Substitutions in a nanobody directed at a Vibrionaceae DUF406 protein

The target is a DUF406 domain-containing protein from Vibrionaceae, and the sequence used may represent a single domain of it.

Target sequence: MTIEKEEYQVCDACGVSAEMGFIIKENDDTADVKVFANGKDALEIELSNYLALAKEVNANYKVETTPVNADSTELTARIQFECSAEKLIFELRSRSLAK

The site is mostly helical and centres on the stretch from Asp41 to Glu56. One end is acidic (Asp41, Glu44, Glu46), the middle offers polar Ser48 and Asn49 among nonpolar Ile45, Leu47, Leu51 and Ala52, and the other end carries Lys55 and Glu56. The binder is a 120-residue nanobody, numbered sequentially along its chain and not by an antibody scheme.

Starting design: EVQLVESGGGLVQPGRSLTLSCAASGFTVDVYNMGWYRQAPGKQRELVAAITMLRTIYIDSVRGRFTISRDNAKNSIYLQMNSLRPEDTALYYCARARFSGNGGSIVDYWGQGTQVTVSS

In silico complex, binder last:
Amino acid sequence: MTIEKEEYQVCDACGVSAEMGFIIKENDDTADVKVFANGKDALEIELSNYLALAKEVNANYKVETTPVNADSTELTARIQFECSAEKLIFELRSRSLAK
Amino acid sequence: EVQLVESGGGLVQPGRSLTLSCAASGFTVDVYNMGWYRQAPGKQRELVAAITMLRTIYIDSVRGRFTISRDNAKNSIYLQMNSLRPEDTALYYCARARFSGNGGSIVDYWGQGTQVTVSS
């Protein structure tokens, strides 16, 4: 196992420095979101609620989505934060958006 | 404390234009989904236009005539209303809301409203 040491980071959304967070595994800071609606426009509207929440957690989030078109009924997004605590806060808060 | 303050309403002749403004305080407009609603006398309040993190939304009766926009530096949203018609007469409200792809919305905060009257 190759462990690349990342600089220990304190994220503002955590509110407390996490001394046990000095080892970060791949994808620890990435949340998966799936939304359902009929067509690209409706899927983007649903996703927009999650992206507003993500930006509130960390304005520097990054997002990638599956391609969607007028016939699509679901969209998957991967939202990357700066630390695992931000991901966890997002996941907890986003439960109020789940349908 | 969240506040939304609309301005720019007035009395105009059919075919003219107006720009509505909504100044927000207590949050930044670039972090939230926002919309303009209107309520004509005797009718329910209806969504007119929305600006979300990914796209804009317009009802059919205003598409091509109205444009919603956001200015993050002024922490404001706008509604440019062109080719105004008498049926656009209403009290116009700014809102911070969550929008559904199924056509509904949940409004978290309302503004006070600004009156638009389109009459000869």

All structures and changes in binding described here are computed, not measured. In the starting model, the binder's first variable loop (CDR1) spans the target from Ser48 to Glu56, CDR2 runs from Asp41 to Lys55, and CDR3 hydrogen bonds to Glu46 and Asn49. Each variant is made from, and compared with, the best design so far, called the template.

With I57V+S100Q+G101N, predicted binding to the target drops sharply. In the template, binder Ile57 rests against target Ile45, while Ser100 and the backbone of Gly101 both hydrogen bond to target Glu46. The variant has no reliable bound model. Larger side chains may keep this part of CDR3 from approaching Glu46, but the three substitutions cannot be judged separately.

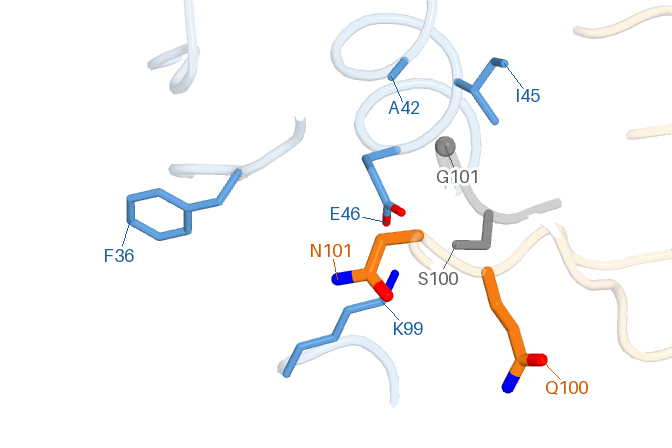
G101N and S100Q are overlaid on the template's pose near target Ile45 and Glu46, with old side chains gray, new ones orange and target residues blue. The close-ups each come from a single predicted structure, whose polar contacts are dashed; the description keeps to bonds found in a majority of the models.

Under D30E+N33Y, the computed affinity moves far downward. Binder Asp30 forms a salt bridge with target Lys55 in the template, and Asn33 hydrogen bonds to target Asn49 and the backbone of Ser48. The variant cannot be placed on the target with confidence. Because glutamate preserves the charge, the bulky tyrosine is the likelier cause, although neither change is tested alone.

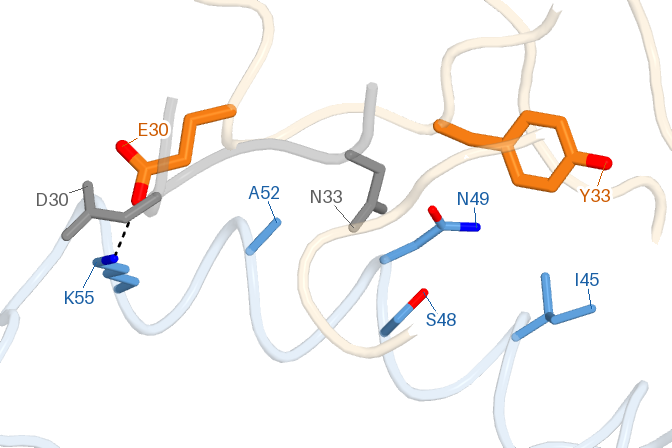
N33Y and D30E are shown with target Ser48, Asn49, Ala52 and Lys55.

T28D+M53R yields a binder predicted to be tighter, and this becomes the template. Binder position 28 makes no lasting contact as either residue. Arg53 lies against target Ser48, Leu51, Ala52 and Lys55, just as methionine does, and binder Tyr32 gains packing against target Glu56. The long hydrocarbon stem of arginine apparently stands in for methionine, and its charge is tolerated near the positive target Lys55. These contacts do not reveal which substitution supplies the gain.

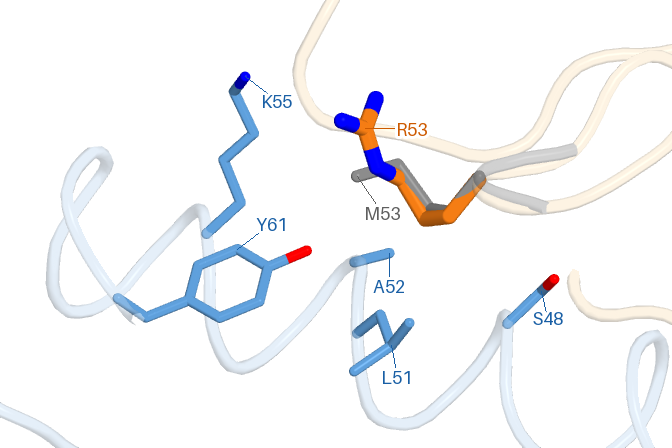
M53R is shown with target Ser48, Leu51, Ala52, Lys55 and Tyr61.

The F27W+I57K variant is expected to bind more strongly, and both substitutions are carried forward. Neither aromatic residue at binder position 27 steadily touches the target, and Lys57 only grazes target Ile45, against which isoleucine packs. An added positive charge may suit the acidic end of the site, or tryptophan may support CDR1 from within, but no new contact accounts for the improvement.

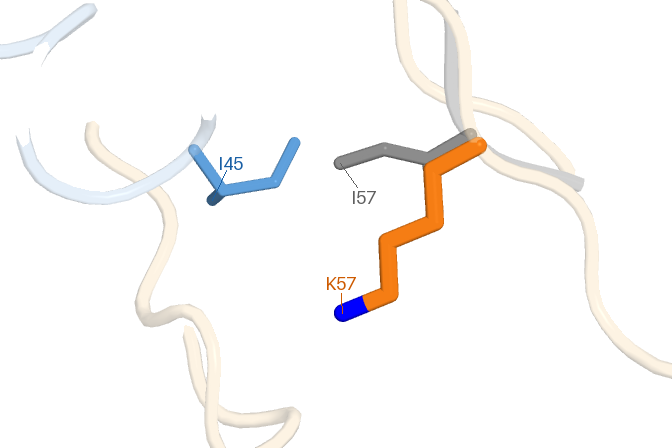
I57K is shown beside target Ile45.

When N33G+S100A is introduced into the template, modelled binding is greatly weakened. Gly33 gives up the hydrogen bonds to target Ser48 and Asn49. Ala100, which lacks a hydroxyl, loses the bond to target Glu46 and merely brushes that residue and Ile45. Nearby contacts rearrange: binder Val31 and Tyr32 reach target Ala52, while Arg53 leaves Ser48 and Ala52 and bonds to target Tyr61. These additions apparently cannot replace the lost polar contacts.

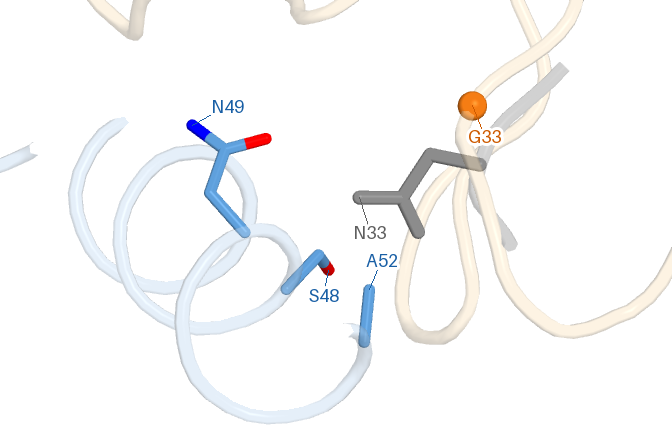
N33G is shown with target Ser48, Asn49 and Ala52.

Given D30T+R55F, predicted binding falls steeply. In the template, binder Asp30 pairs with target Lys55, and binder Arg55 forms salt bridges with target Asp41 and Glu44 while also lying against Ile45. No dependable complex emerges for the variant. Both replacements are neutral, so the probable cost is the loss of charge pairing at both ends of the site at once.

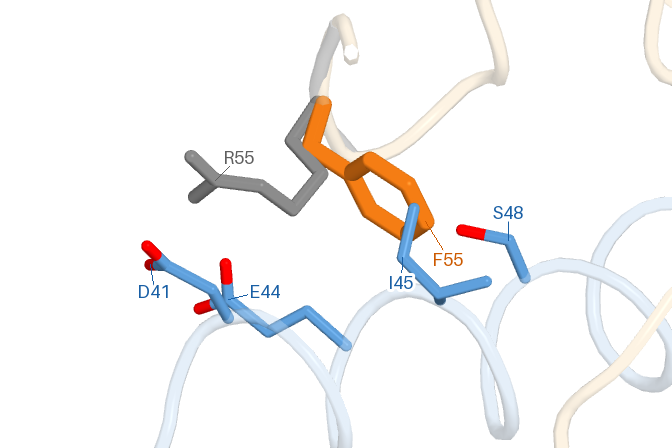
R55F is overlaid on the template's pose near target Asp41, Glu44 and Ile45.

Under R98H, the computed affinity moves downward. Binder Arg98 packs against target Asn49, and histidine keeps that contact and adds one with target Leu97, so the contacts alone do not explain the decline. Histidine is mostly uncharged at neutral pH, and giving up a positive charge may be unfavorable against this acidic target.

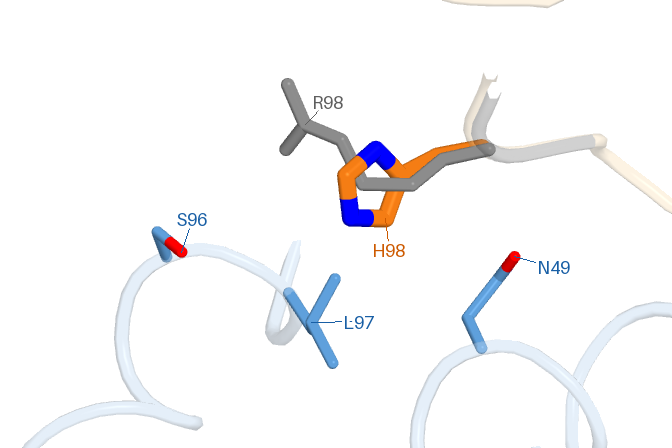
R98H is shown with target Asn49, Ser96 and Leu97.

Y32R+S100H yields a much looser binder in the prediction. Arg32 replaces the tyrosine's hydrogen bond to target Glu56 with a salt bridge, and His100 still hydrogen bonds to target Glu46. However, the nanobody shifts on the target, and binder Asn33 no longer packs against target Ser48. The new side chains may reach their partners only at the expense of the fit in the middle of the site.

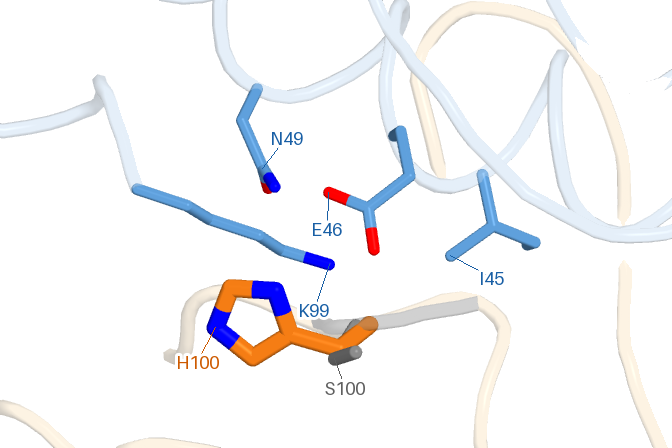
S100H is shown with target Ile45, Glu46, Asn49 and Lys99.

The L54I variant is predicted to bind far less strongly. Binder Leu54 sits against target Glu44, Leu47 and Leu51, and its backbone hydrogen bonds to target Ser48. Isoleucine keeps those packing partners and also touches Ser48, but the backbone bond disappears. Ser48 also loses its bond to binder Thr52 and its packing with Arg53, while gaining a bond to Asn33. Isoleucine branches closer to the backbone than leucine, which plausibly disturbs the seating of CDR2 even though size and hydrophobicity hardly change.

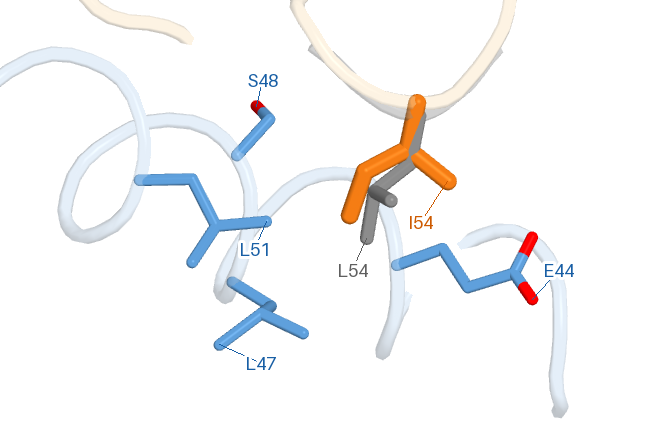
L54I is shown with target Glu44, Leu47, Ser48 and Leu51.

Introducing R55G+A97G severely weakens computed binding. Glycine at binder position 55 removes the side chain that pairs with target Asp41 and Glu44, whereas binder Ala97 has no stable contact to lose. The variant's placement is uncertain. Loss of the salt bridges is the simplest reading, although two new glycines could also loosen the loops.

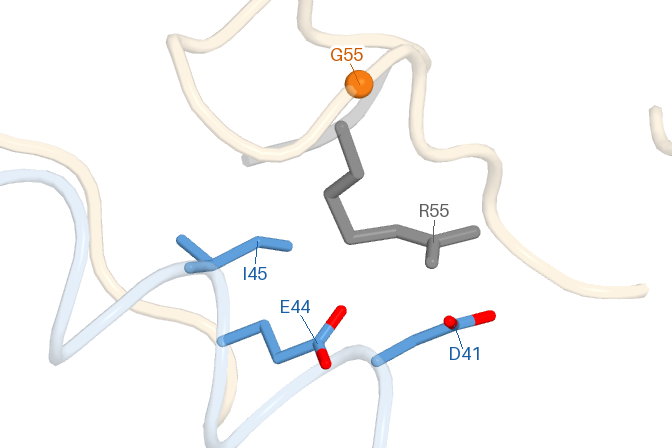
R55G is shown with target Asp41, Glu44 and Ile45.

With R53I+R55K, predicted binding drops. Binder Lys55 preserves both salt bridges to target Asp41 and Glu44, though it no longer packs against the latter. Ile53 retains contact with target Leu51 and Lys55 but not with Ser48 or Ala52. Binder Asp30 gains a backbone bond to target Lys55, while Leu54 loses its backbone bond to target Ser48. The resemblance to L54I suggests that branching near the backbone suits this segment poorly.

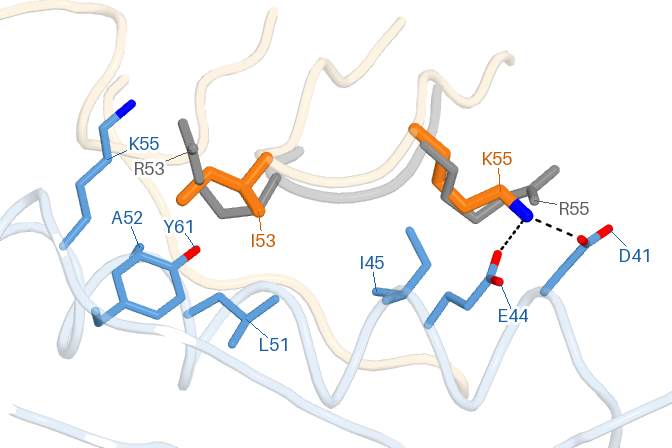
R53I and R55K are shown with target Asp41, Glu44, Leu51, Ala52 and Lys55.

Under L54Y+R98G, the modelled affinity moves steeply downward. The substitutions replace the leucine that fits against target Leu47 and Leu51 and remove the arginine that touches target Asn49, and no trustworthy bound arrangement results. Tyrosine may be too large for the leucine's place, and glycine sacrifices both packing and charge. Either could be responsible.

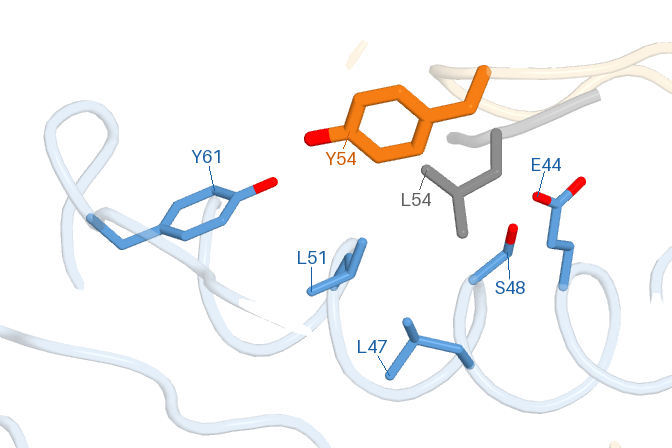
L54Y is overlaid on the template's pose near target Glu44, Leu47, Ser48 and Leu51.

R55K+T56I+A97G yields a tighter predicted binder, which becomes the template. Binder Lys55 again keeps the salt bridges to target Asp41 and Glu44, and positions 56 and 97 make no persistent contact before or after. The gains appear elsewhere: the backbone of binder Arg53 bonds to target Ser48, Arg98 reaches target Leu97, and Asn102 meets target Ala37. A small resettling of the loops is plausible, with no single substitution identifiable as its cause. Since R55K and A97G are tolerated here, their earlier partners, R53I and R55G, are the likelier sources of those losses.

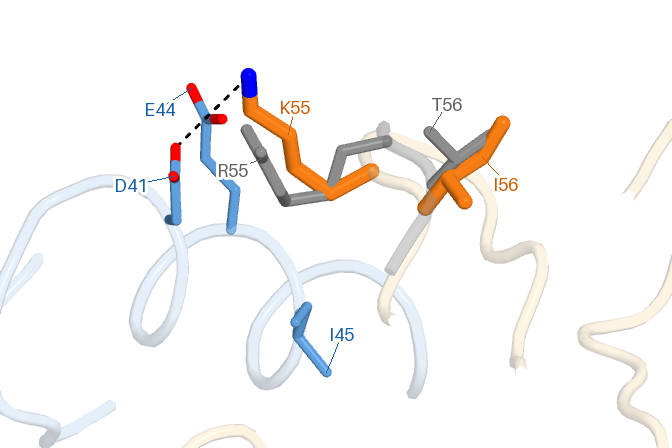
R55K and T56I are shown with target Asp41, Glu44 and Ile45.

The D30G+R53Y+S100M variant is expected to bind much less strongly. It removes the acid that pairs with target Lys55, puts a rigid ring where arginine lies along target Ser48, Leu51 and Ala52, and eliminates the hydroxyl that bonds to target Glu46. Its bound structure is too uncertain to interpret, and the loss cannot be apportioned among the three.

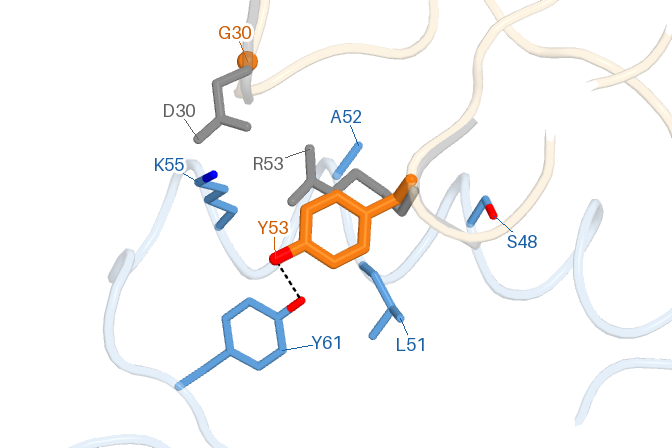
R53Y and D30G are shown with target Ser48, Leu51, Ala52 and Lys55.

When G104T is introduced into the template, computed binding is improved, and the substitution is kept. Neither glycine nor threonine at this CDR3 position is in steady contact with the target, so the effect seems indirect. Threonine allows fewer backbone conformations and may help hold the loop in its binding shape.

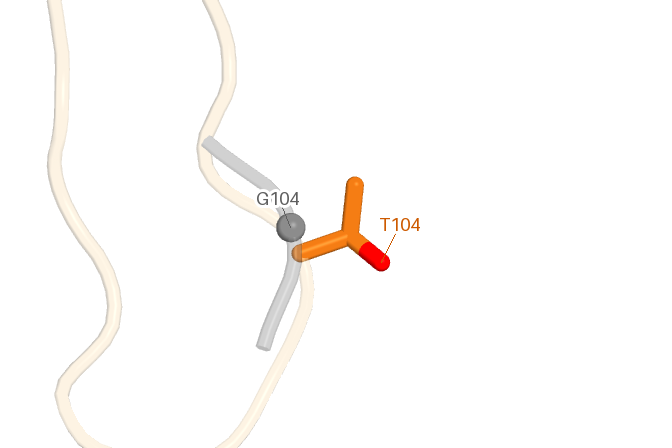
G104T is shown with no target residue near enough to be drawn.

Given S100R, predicted binding declines. Arginine exchanges the serine's hydrogen bond to target Glu46 for a salt bridge and also bonds to the backbone of target Leu97, but binder Asn102 loses its contact with target Ala37. The new interactions look favorable individually. Accommodating so long a side chain may nevertheless cost CDR3 more than they return.

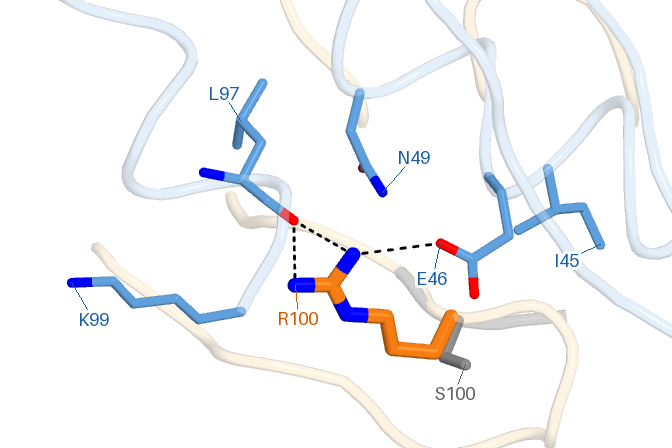
S100R is shown with target Glu46, Asn49, Leu97 and Lys99.

Under R53G+R98S, the computed affinity falls a long way. In the template, binder Arg53 covers target Ser48, Leu51, Ala52 and Lys55, and Arg98 lies against target Asn49 and Leu97. The variant finds no well-defined position on the target. Shortening both residues removes packing surface from two loops along with two positive charges, which probably underlies the loss.

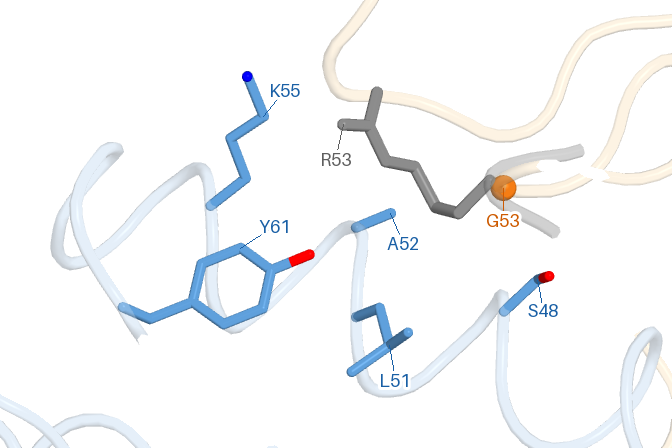
R53G is overlaid on the template's pose near target Ser48, Leu51, Ala52 and Lys55.

The best design overall is the template established by G104T, which carries F27W+T28D+M53R+R55K+T56I+I57K+A97G+G104T. It is predicted to bind far better than the starting design, and its interface is modelled with confidence.

Final design: EVQLVESGGGLVQPGRSLTLSCAASGWDVDVYNMGWYRQAPGKQRELVAAITRLKIKYIDSVRGRFTISRDNAKNSIYLQMNSLRPEDTALYYCARGRFSGNGTSIVDYWGQGTQVTVSS

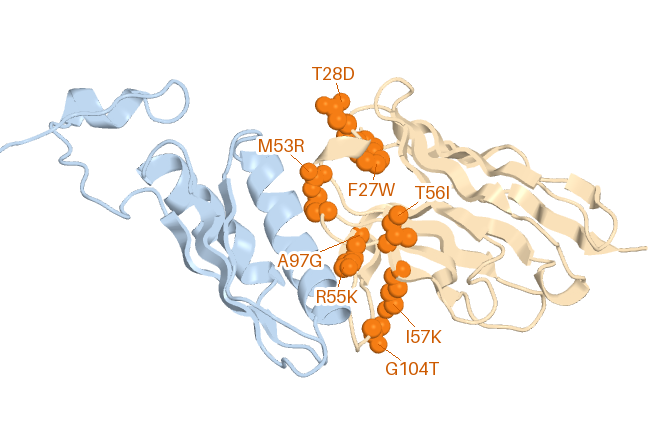
The final complex is shown with the target pale blue, the binder pale orange and the side chains that differ from the start as orange spheres.

The predictions favor a binder that fits closely around target Ser48 and Asn49 and matches the charges at both ends of the site. In the middle, this means binder Asn33 and Thr52 for hydrogen bonding, a long, flexible side chain such as arginine at 53, and leucine at 54, with its backbone bonded to target Ser48. At the ends, it means lysine or arginine at binder position 55 for target Asp41 and Glu44, Asp30 for target Lys55, and Val31 and Tyr32 against target Glu56. In CDR3, the models prefer arginine at 98, the compact Ser100 and Gly101 beside target Glu46, and threonine over glycine at the noncontacting position 104. Only positions 54, 98, 100 and 104 are tested singly, so the other preferences are less certain.

The predictions disfavor isoleucine at binder position 53 or 54, bulky residues at 100, and variants that strip the charge from 30, 55 or 98 or the hydrogen bonds from 33. An added salt bridge or contact does not by itself improve computed binding. The favored variants preserve the central hydrogen bonds and the flanking charge pairs, and most of their substitutions lie at the edge of the interface or outside it.